A minibinder against a bacterial ChrR-like cupin

A phenylalanine in a loop near the C-terminus is the landmark of this site on a bacterial ChrR-like cupin domain-containing protein. Around it lie an acidic tail, a proline-bearing loop and strands carrying nonpolar side chains.

Target sequence: MSTNPPAGSVYVDVDAMEWQSTPFPGIRIKILFQEPDGEGFTALFQADPGAKLPLHRHLGVEQSYIIEGSLVDDEGVCTAGNFVWRHPGSVHEAHSPDGLLGIGIFQRPNEFLETDNDDDD

The starting binder, 65 residues in three helices: SLAERLFAEAMALIKETRERFAGDTQVQQKVQTADLFVNFGRNSVRDTKMKKETYRFYIKFLRAQ

Modelled complex:
């Protein structure tokens, strides 16, 4: 590996990045940071009005700051300029009625839970 | 299983694309996104249908390169 000390700061030109599609309809991502030795990551999320995340469990702390729009679950609403975080082990669905732009900080990726529609392989 | 074969195909394509396009920053961002979600599908998604959809999505996503 490097014999010199690593750089102390890594500057990310977010405007130069392209939004990447995800399997969740209407939701796009820009990965800003990924733990080199772990599962944690930080990303910007952009969601169209009406976009949804299906039922999932938070395997670690998830932290979100909402830049535009809102993020809604059965416990409340996080609007622009506000922050929400999730306890490990908590389970919910979430959606964005008017769309959103936000930053999410994940200690671990979420666990998406089974539906009744098991297909055989 | 089909899910296991799709996972293996997706991971092979991630590796090939990472190597083939090592100097292309835009492609590397796509590889990073695929790597995140494909491993997420393997490790954190319990729904077999959702696993397969995720793997197929990223196979198609990377093959467009």

Helix 2 lies across the target's strands, the following loop runs beside target Phe112, and helix 3 meets target Pro23. All structures and binding effects here are model predictions, not experimental findings. Each design is made from and compared with the best so far, called the parent sequence.

1. With Ser44→Arg in the binder's loop, engagement with the target likely remains steady. Arginine keeps serine's backbone hydrogen bond to target Phe112 and adds packing and a salt bridge to target Glu39. It also approaches the target's positive Arg108, which may offset those gains. The mutation is not kept.

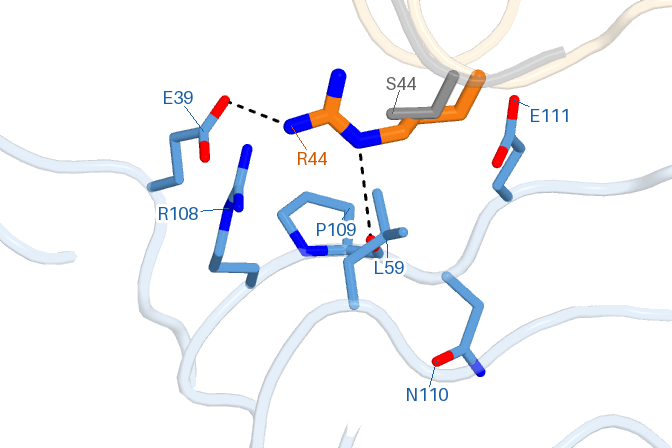
Ser44→Arg near target Glu39, Leu59 and Arg108, with the old side chain gray, the new one orange and target residues blue. Dashes in these pictures mark polar contacts in a single prediction; the text goes by what most predictions agree on, which may be fewer bonds.

2. The Thr48→Asn variant, in helix 3, is predicted to perform on par with the parent sequence. Threonine has no steady partner, while asparagine touches target Asp120, in a tail perhaps too mobile to reward it. Thr48 stays.

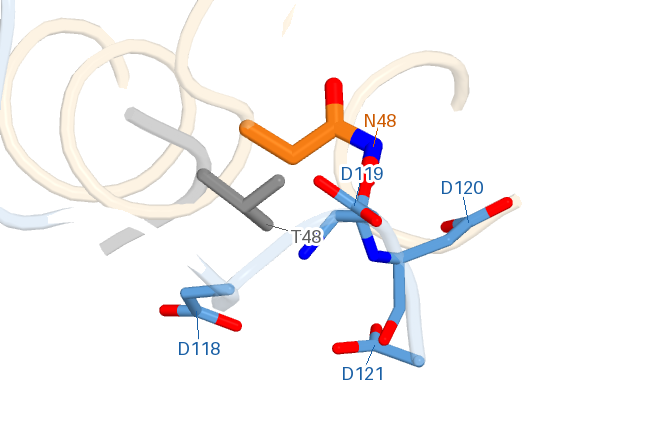
Thr48→Asn beside target Asp118 through Asp121.

3. Introducing Leu36→Glu into helix 2 sharply decreases predicted affinity. Leucine rests on target Ile31 and Phe41, whereas the variant cannot be placed reliably. Burying a carboxylate against these nonpolar side chains is probably costly, and Leu36 stays.

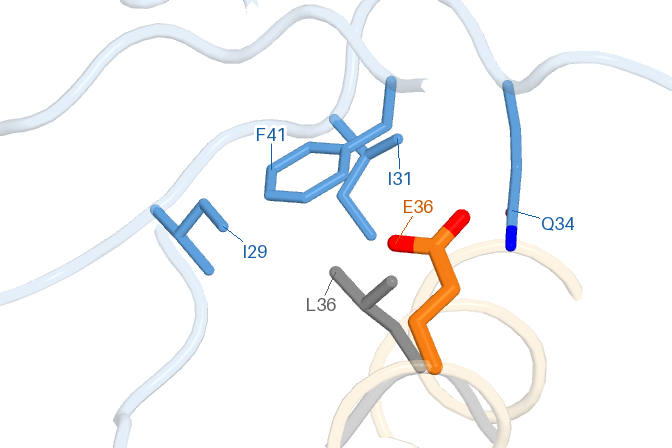
Leu36→Glu, laid onto the earlier design's pose, near target Ile29, Ile31 and Phe41.

4. With Phe57→Val in helix 3, modelled engagement holds steady. The ring lies along target Ser21, Thr22 and Pro23; valine loses these contacts, and binder Ser44 loses its bond to target Phe112. The contacts do not explain why this costs so little. The parent sequence stands.

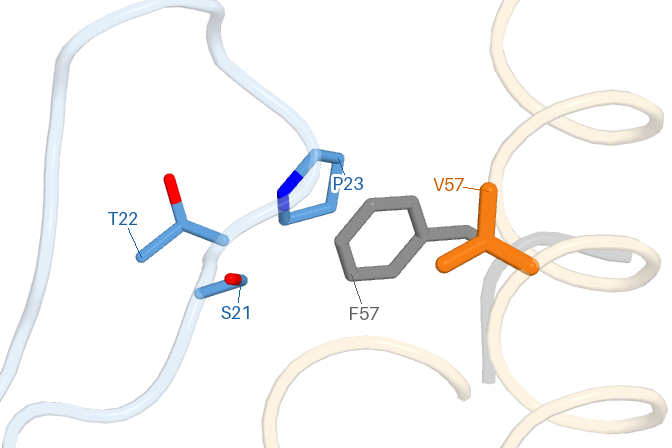
Phe57→Val opposite target Ser21, Thr22 and Pro23.

5. The Gln29→Ile variant, in helix 2, is predicted to perform worse than the parent sequence. Glutamine lies against target Met17, but with isoleucine the binding mode becomes uncertain. A flexible, polar side chain may suit this spot better than a branched, nonpolar one, and glutamine stays.

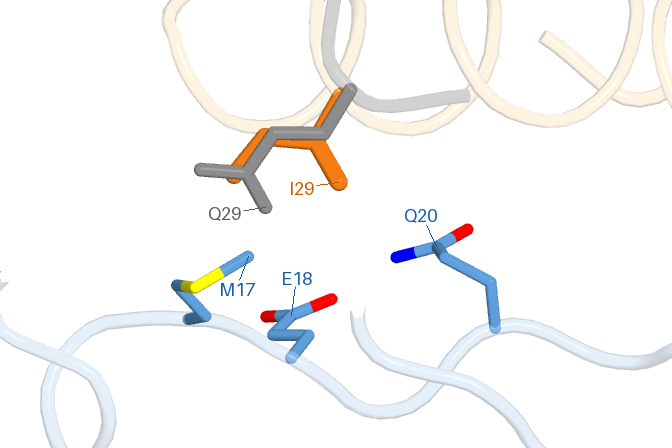
Gln29→Ile near target Met17, Glu18 and Gln20.

6. Introducing Phe57→Leu into helix 3 greatly increases predicted affinity. Leucine gives up target Pro23 but keeps Ser21 and Thr22, while binder Phe40 shifts from target Pro109 and Asn110 to Phe24. Leucine plausibly fits more easily than the ring while retaining the reach that valine lacks. This becomes the parent sequence.

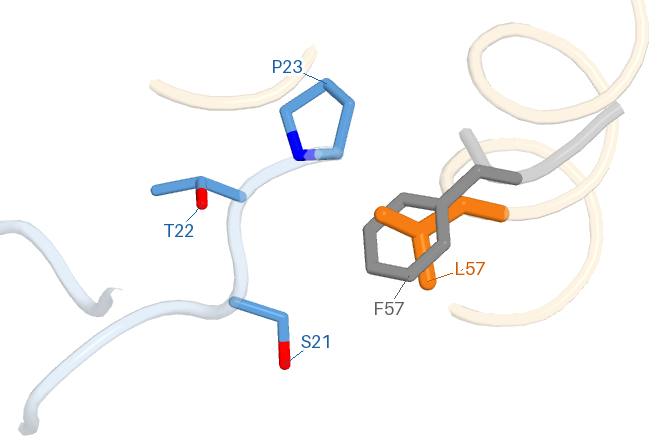
Phe57→Leu opposite target Ser21, Thr22 and Pro23.

7. With Thr48→His in helix 3, engagement is expected to stay level. Threonine only grazes target Asp116 and Asp118. Histidine bonds to Asp116 through its backbone, which needs no particular side chain, and it is not adopted.

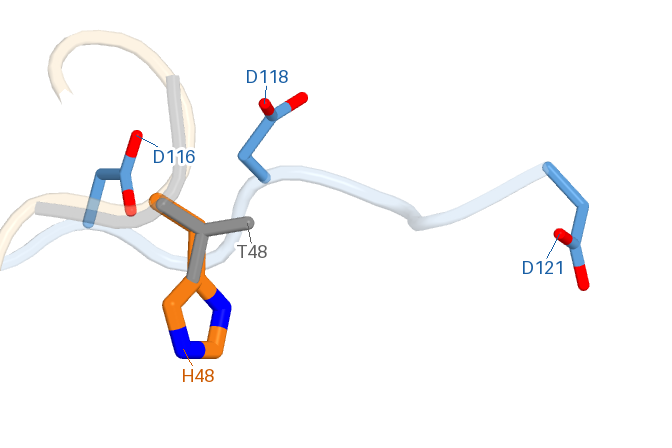
Thr48→His near target Asp116, Asp118 and Asp121.

8. The Phe37→Asp variant, in helix 2, is computed to perform far worse than the parent sequence. The ring covers target Thr22, Pro23 and Ile29, and no dependable pose emerges with aspartate. A short, charged group presumably cannot replace that largely nonpolar packing. Phe37 stays.

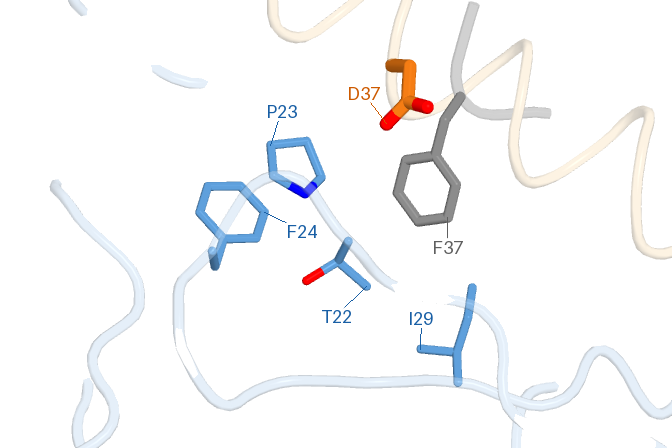
Phe37→Asp among target Thr22, Pro23, Phe24 and Ile29.

9. Introducing Lys60→Glu into helix 3 leaves predicted affinity essentially unchanged. Neither side chain holds on to the target, which probably explains the tolerance, although binder Gln26 loses its bond to the backbone of target Ala16. Lysine is retained.

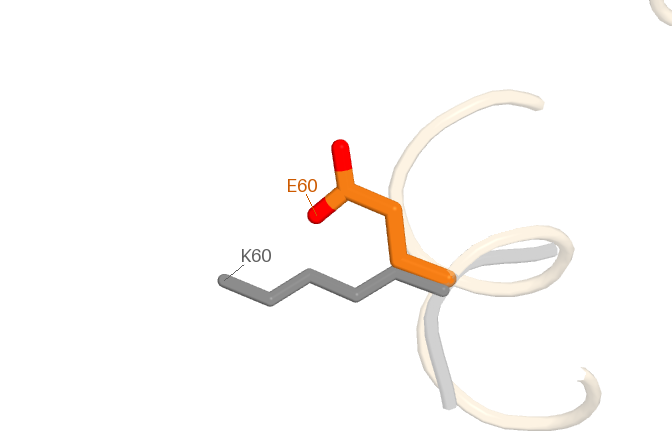
Lys60→Glu, with no target residue close enough to draw.

10. With Ser44→Arg, now alongside binder Leu57, modelled engagement intensifies. Arginine again keeps the backbone bond to target Phe112, pairs with Glu39 and lies against Leu59, Asn110 and Glu111, near Arg108. This time it also hydrogen bonds to the backbone of target Pro109, so Leu57 may seat the binder in a way that suits arginine. The mutation is carried forward.

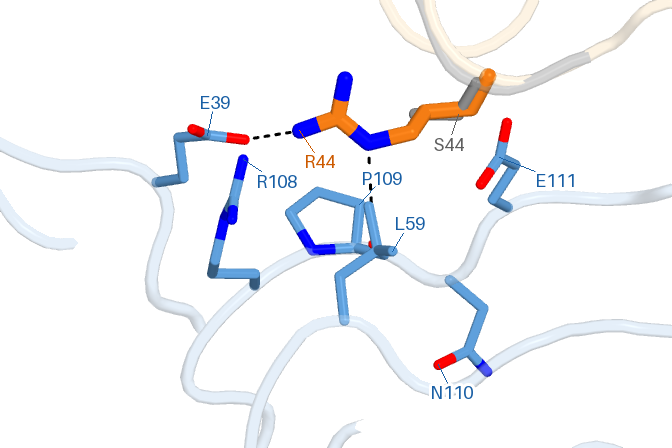
Ser44→Arg among target Glu39, Leu59 and Arg108 through Glu111.

11. The Thr33→Ile variant, in helix 2, is predicted to fare far worse than the parent sequence. Isoleucine keeps threonine's contact with target Gln20 and adds Ile31, but binder Gln26, Gln29 and Gln32 lose target Ala16, Met17 and Ile31, respectively. The extra bulk may lever this end of the helix away. Thr33 stays.

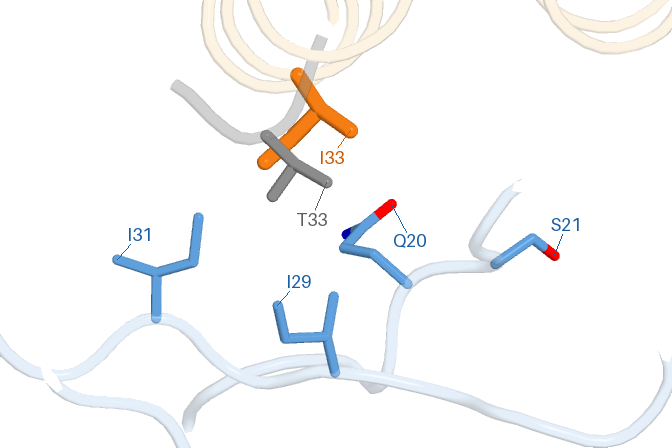
Thr33→Ile near target Gln20, Ile29 and Ile31.

12. Introducing Phe61→Ile into helix 3 increases predicted affinity. Both residues merely brush target Ser21, so the contacts offer no explanation. Ile61 joins the parent sequence.

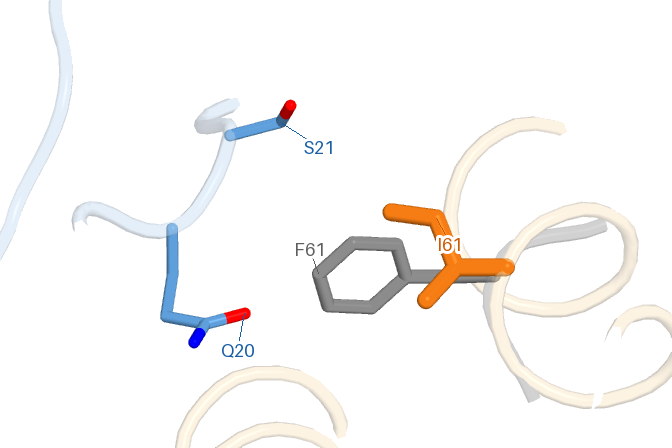
Phe61→Ile near target Gln20 and Ser21.

13. With Gln32→Leu in helix 2, computed engagement remains steady. Leucine still meets target Ile31 but gives up the hydrogen bond to target Gln34, suggesting that this bond adds little net benefit. Glutamine is retained.

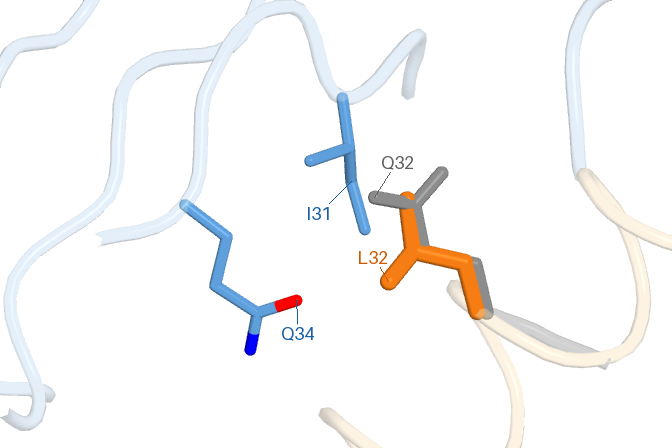
Gln32→Leu beside target Ile31 and Gln34.

14. The loop variant Asp47→Asn is predicted to match the parent sequence. It keeps the backbone bond to target Glu114 and removes a negative charge near target Asp116, which now bonds to the backbone of binder Thr48 and Lys49. This favorable-looking chemistry brings no clear gain, and the mutation is not kept.

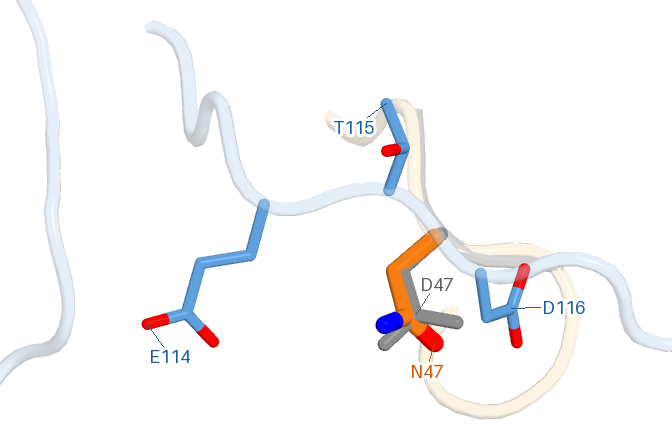
Asp47→Asn beside target Glu114, Thr115 and Asp116.

15. Introducing Phe40→Ile in helix 2 together with Asp47→Ser in the loop increases predicted affinity. Ile40 keeps target Phe112 and trades Phe24 for Pro109, and binder Val45 now meets Phe112 too. Ser47 keeps the backbone bond to target Glu114, touches Thr115 and removes the charge near Asp116. Binder Thr48 and Lys49 bond to that aspartate, while the binder's N-terminus releases target Asp120. Neither mutation can be credited alone, and both are carried forward.

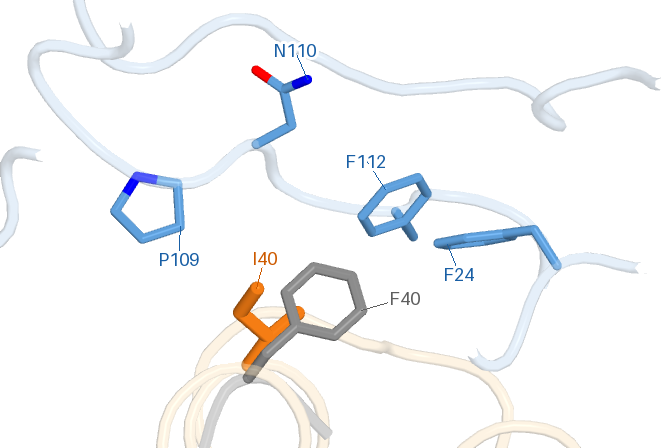
Phe40→Ile among target Phe24, Pro109, Asn110 and Phe112.

16. With Ile40→Val in helix 2, engagement is expected to hold steady. Valine reaches the same target Pro109 and Phe112, so the smaller branched side chain appears sufficient. Ile40 stays.

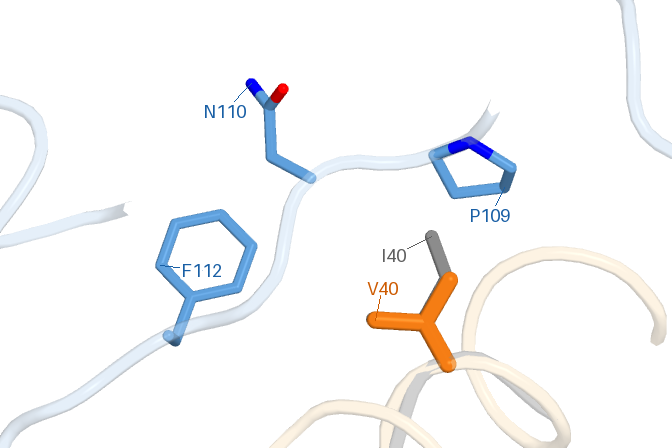
Ile40→Val near target Pro109, Asn110 and Phe112.

17. The loop variant Arg44→Tyr performs on par with the parent sequence in the predictions. Tyrosine replaces the salt bridge to target Glu39 with hydrogen bonds to Glu39 and Arg108, keeping similar packing and the backbone bond to target Phe112. Reach and a polar tip may matter more than charge. Arg44 stays.

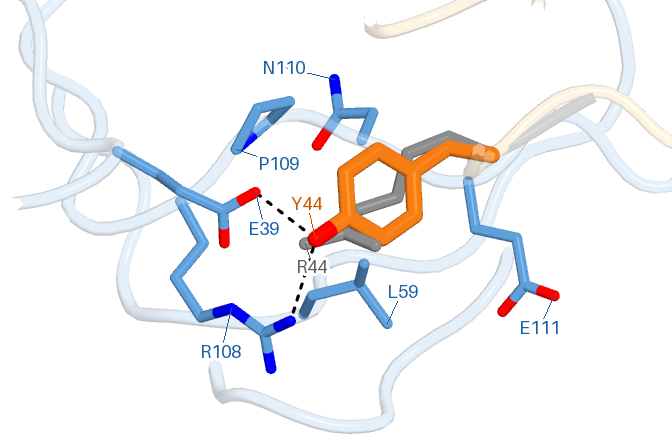
Arg44→Tyr among target Glu39, Leu59, Arg108 and Glu111.

18. Introducing Phe7→Tyr into helix 1 leaves predicted affinity about the same. Neither ring makes a lasting contact with the target, so the added hydroxyl presumably finds no partner there. Phe7 stays.

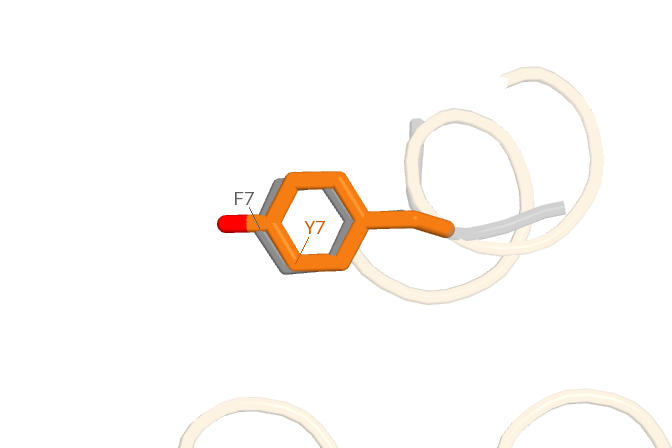
Phe7→Tyr, with no target residue close enough to draw.

The best overall is design 15, which carries Phe40→Ile, Ser44→Arg, Asp47→Ser, Phe57→Leu and Phe61→Ile. It has a confidently modelled interface and is predicted to bind far better than the starting binder.

Its sequence: SLAERLFAEAMALIKETRERFAGDTQVQQKVQTADLFVNIGRNRVRSTKMKKETYRLYIKILRAQ

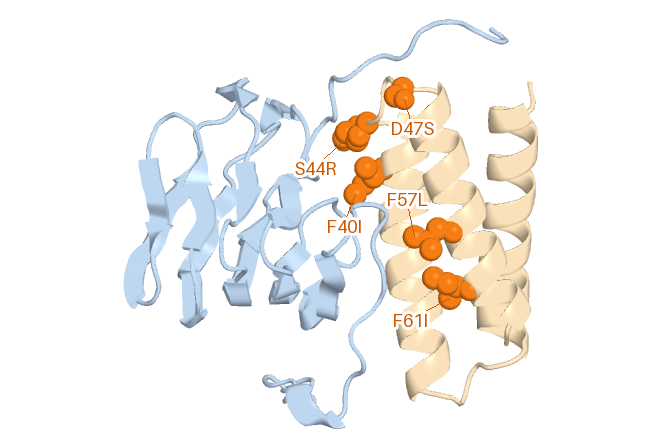
The final complex, with the target pale blue, the binder pale orange and side chains that differ from the start as orange spheres.

Against this target, the predictions favor a nonpolar center on helix 2: Leu36 on target Ile31 and Phe41, Phe37 on target Pro23 and Ile29, and isoleucine or valine at position 40 against target Phe112. In helix 3, they prefer leucine at 57 to phenylalanine or valine, and isoleucine at 61 to phenylalanine. The favored binder loop pairs its backbone with target Phe112 and Glu114. With Leu57 present, it benefits from a long, polar-tipped arginine or tyrosine at 44 reaching target Glu39; serine at 47 is supported only in combination with Ile40.

Binder positions 7, 32, 48 and 60 are indifferent to the substitutions tried. The changes to avoid, by these predictions, all lie in helix 2: acidic residues at 36 or 37, and isoleucine in place of the polar Gln29 or Thr33.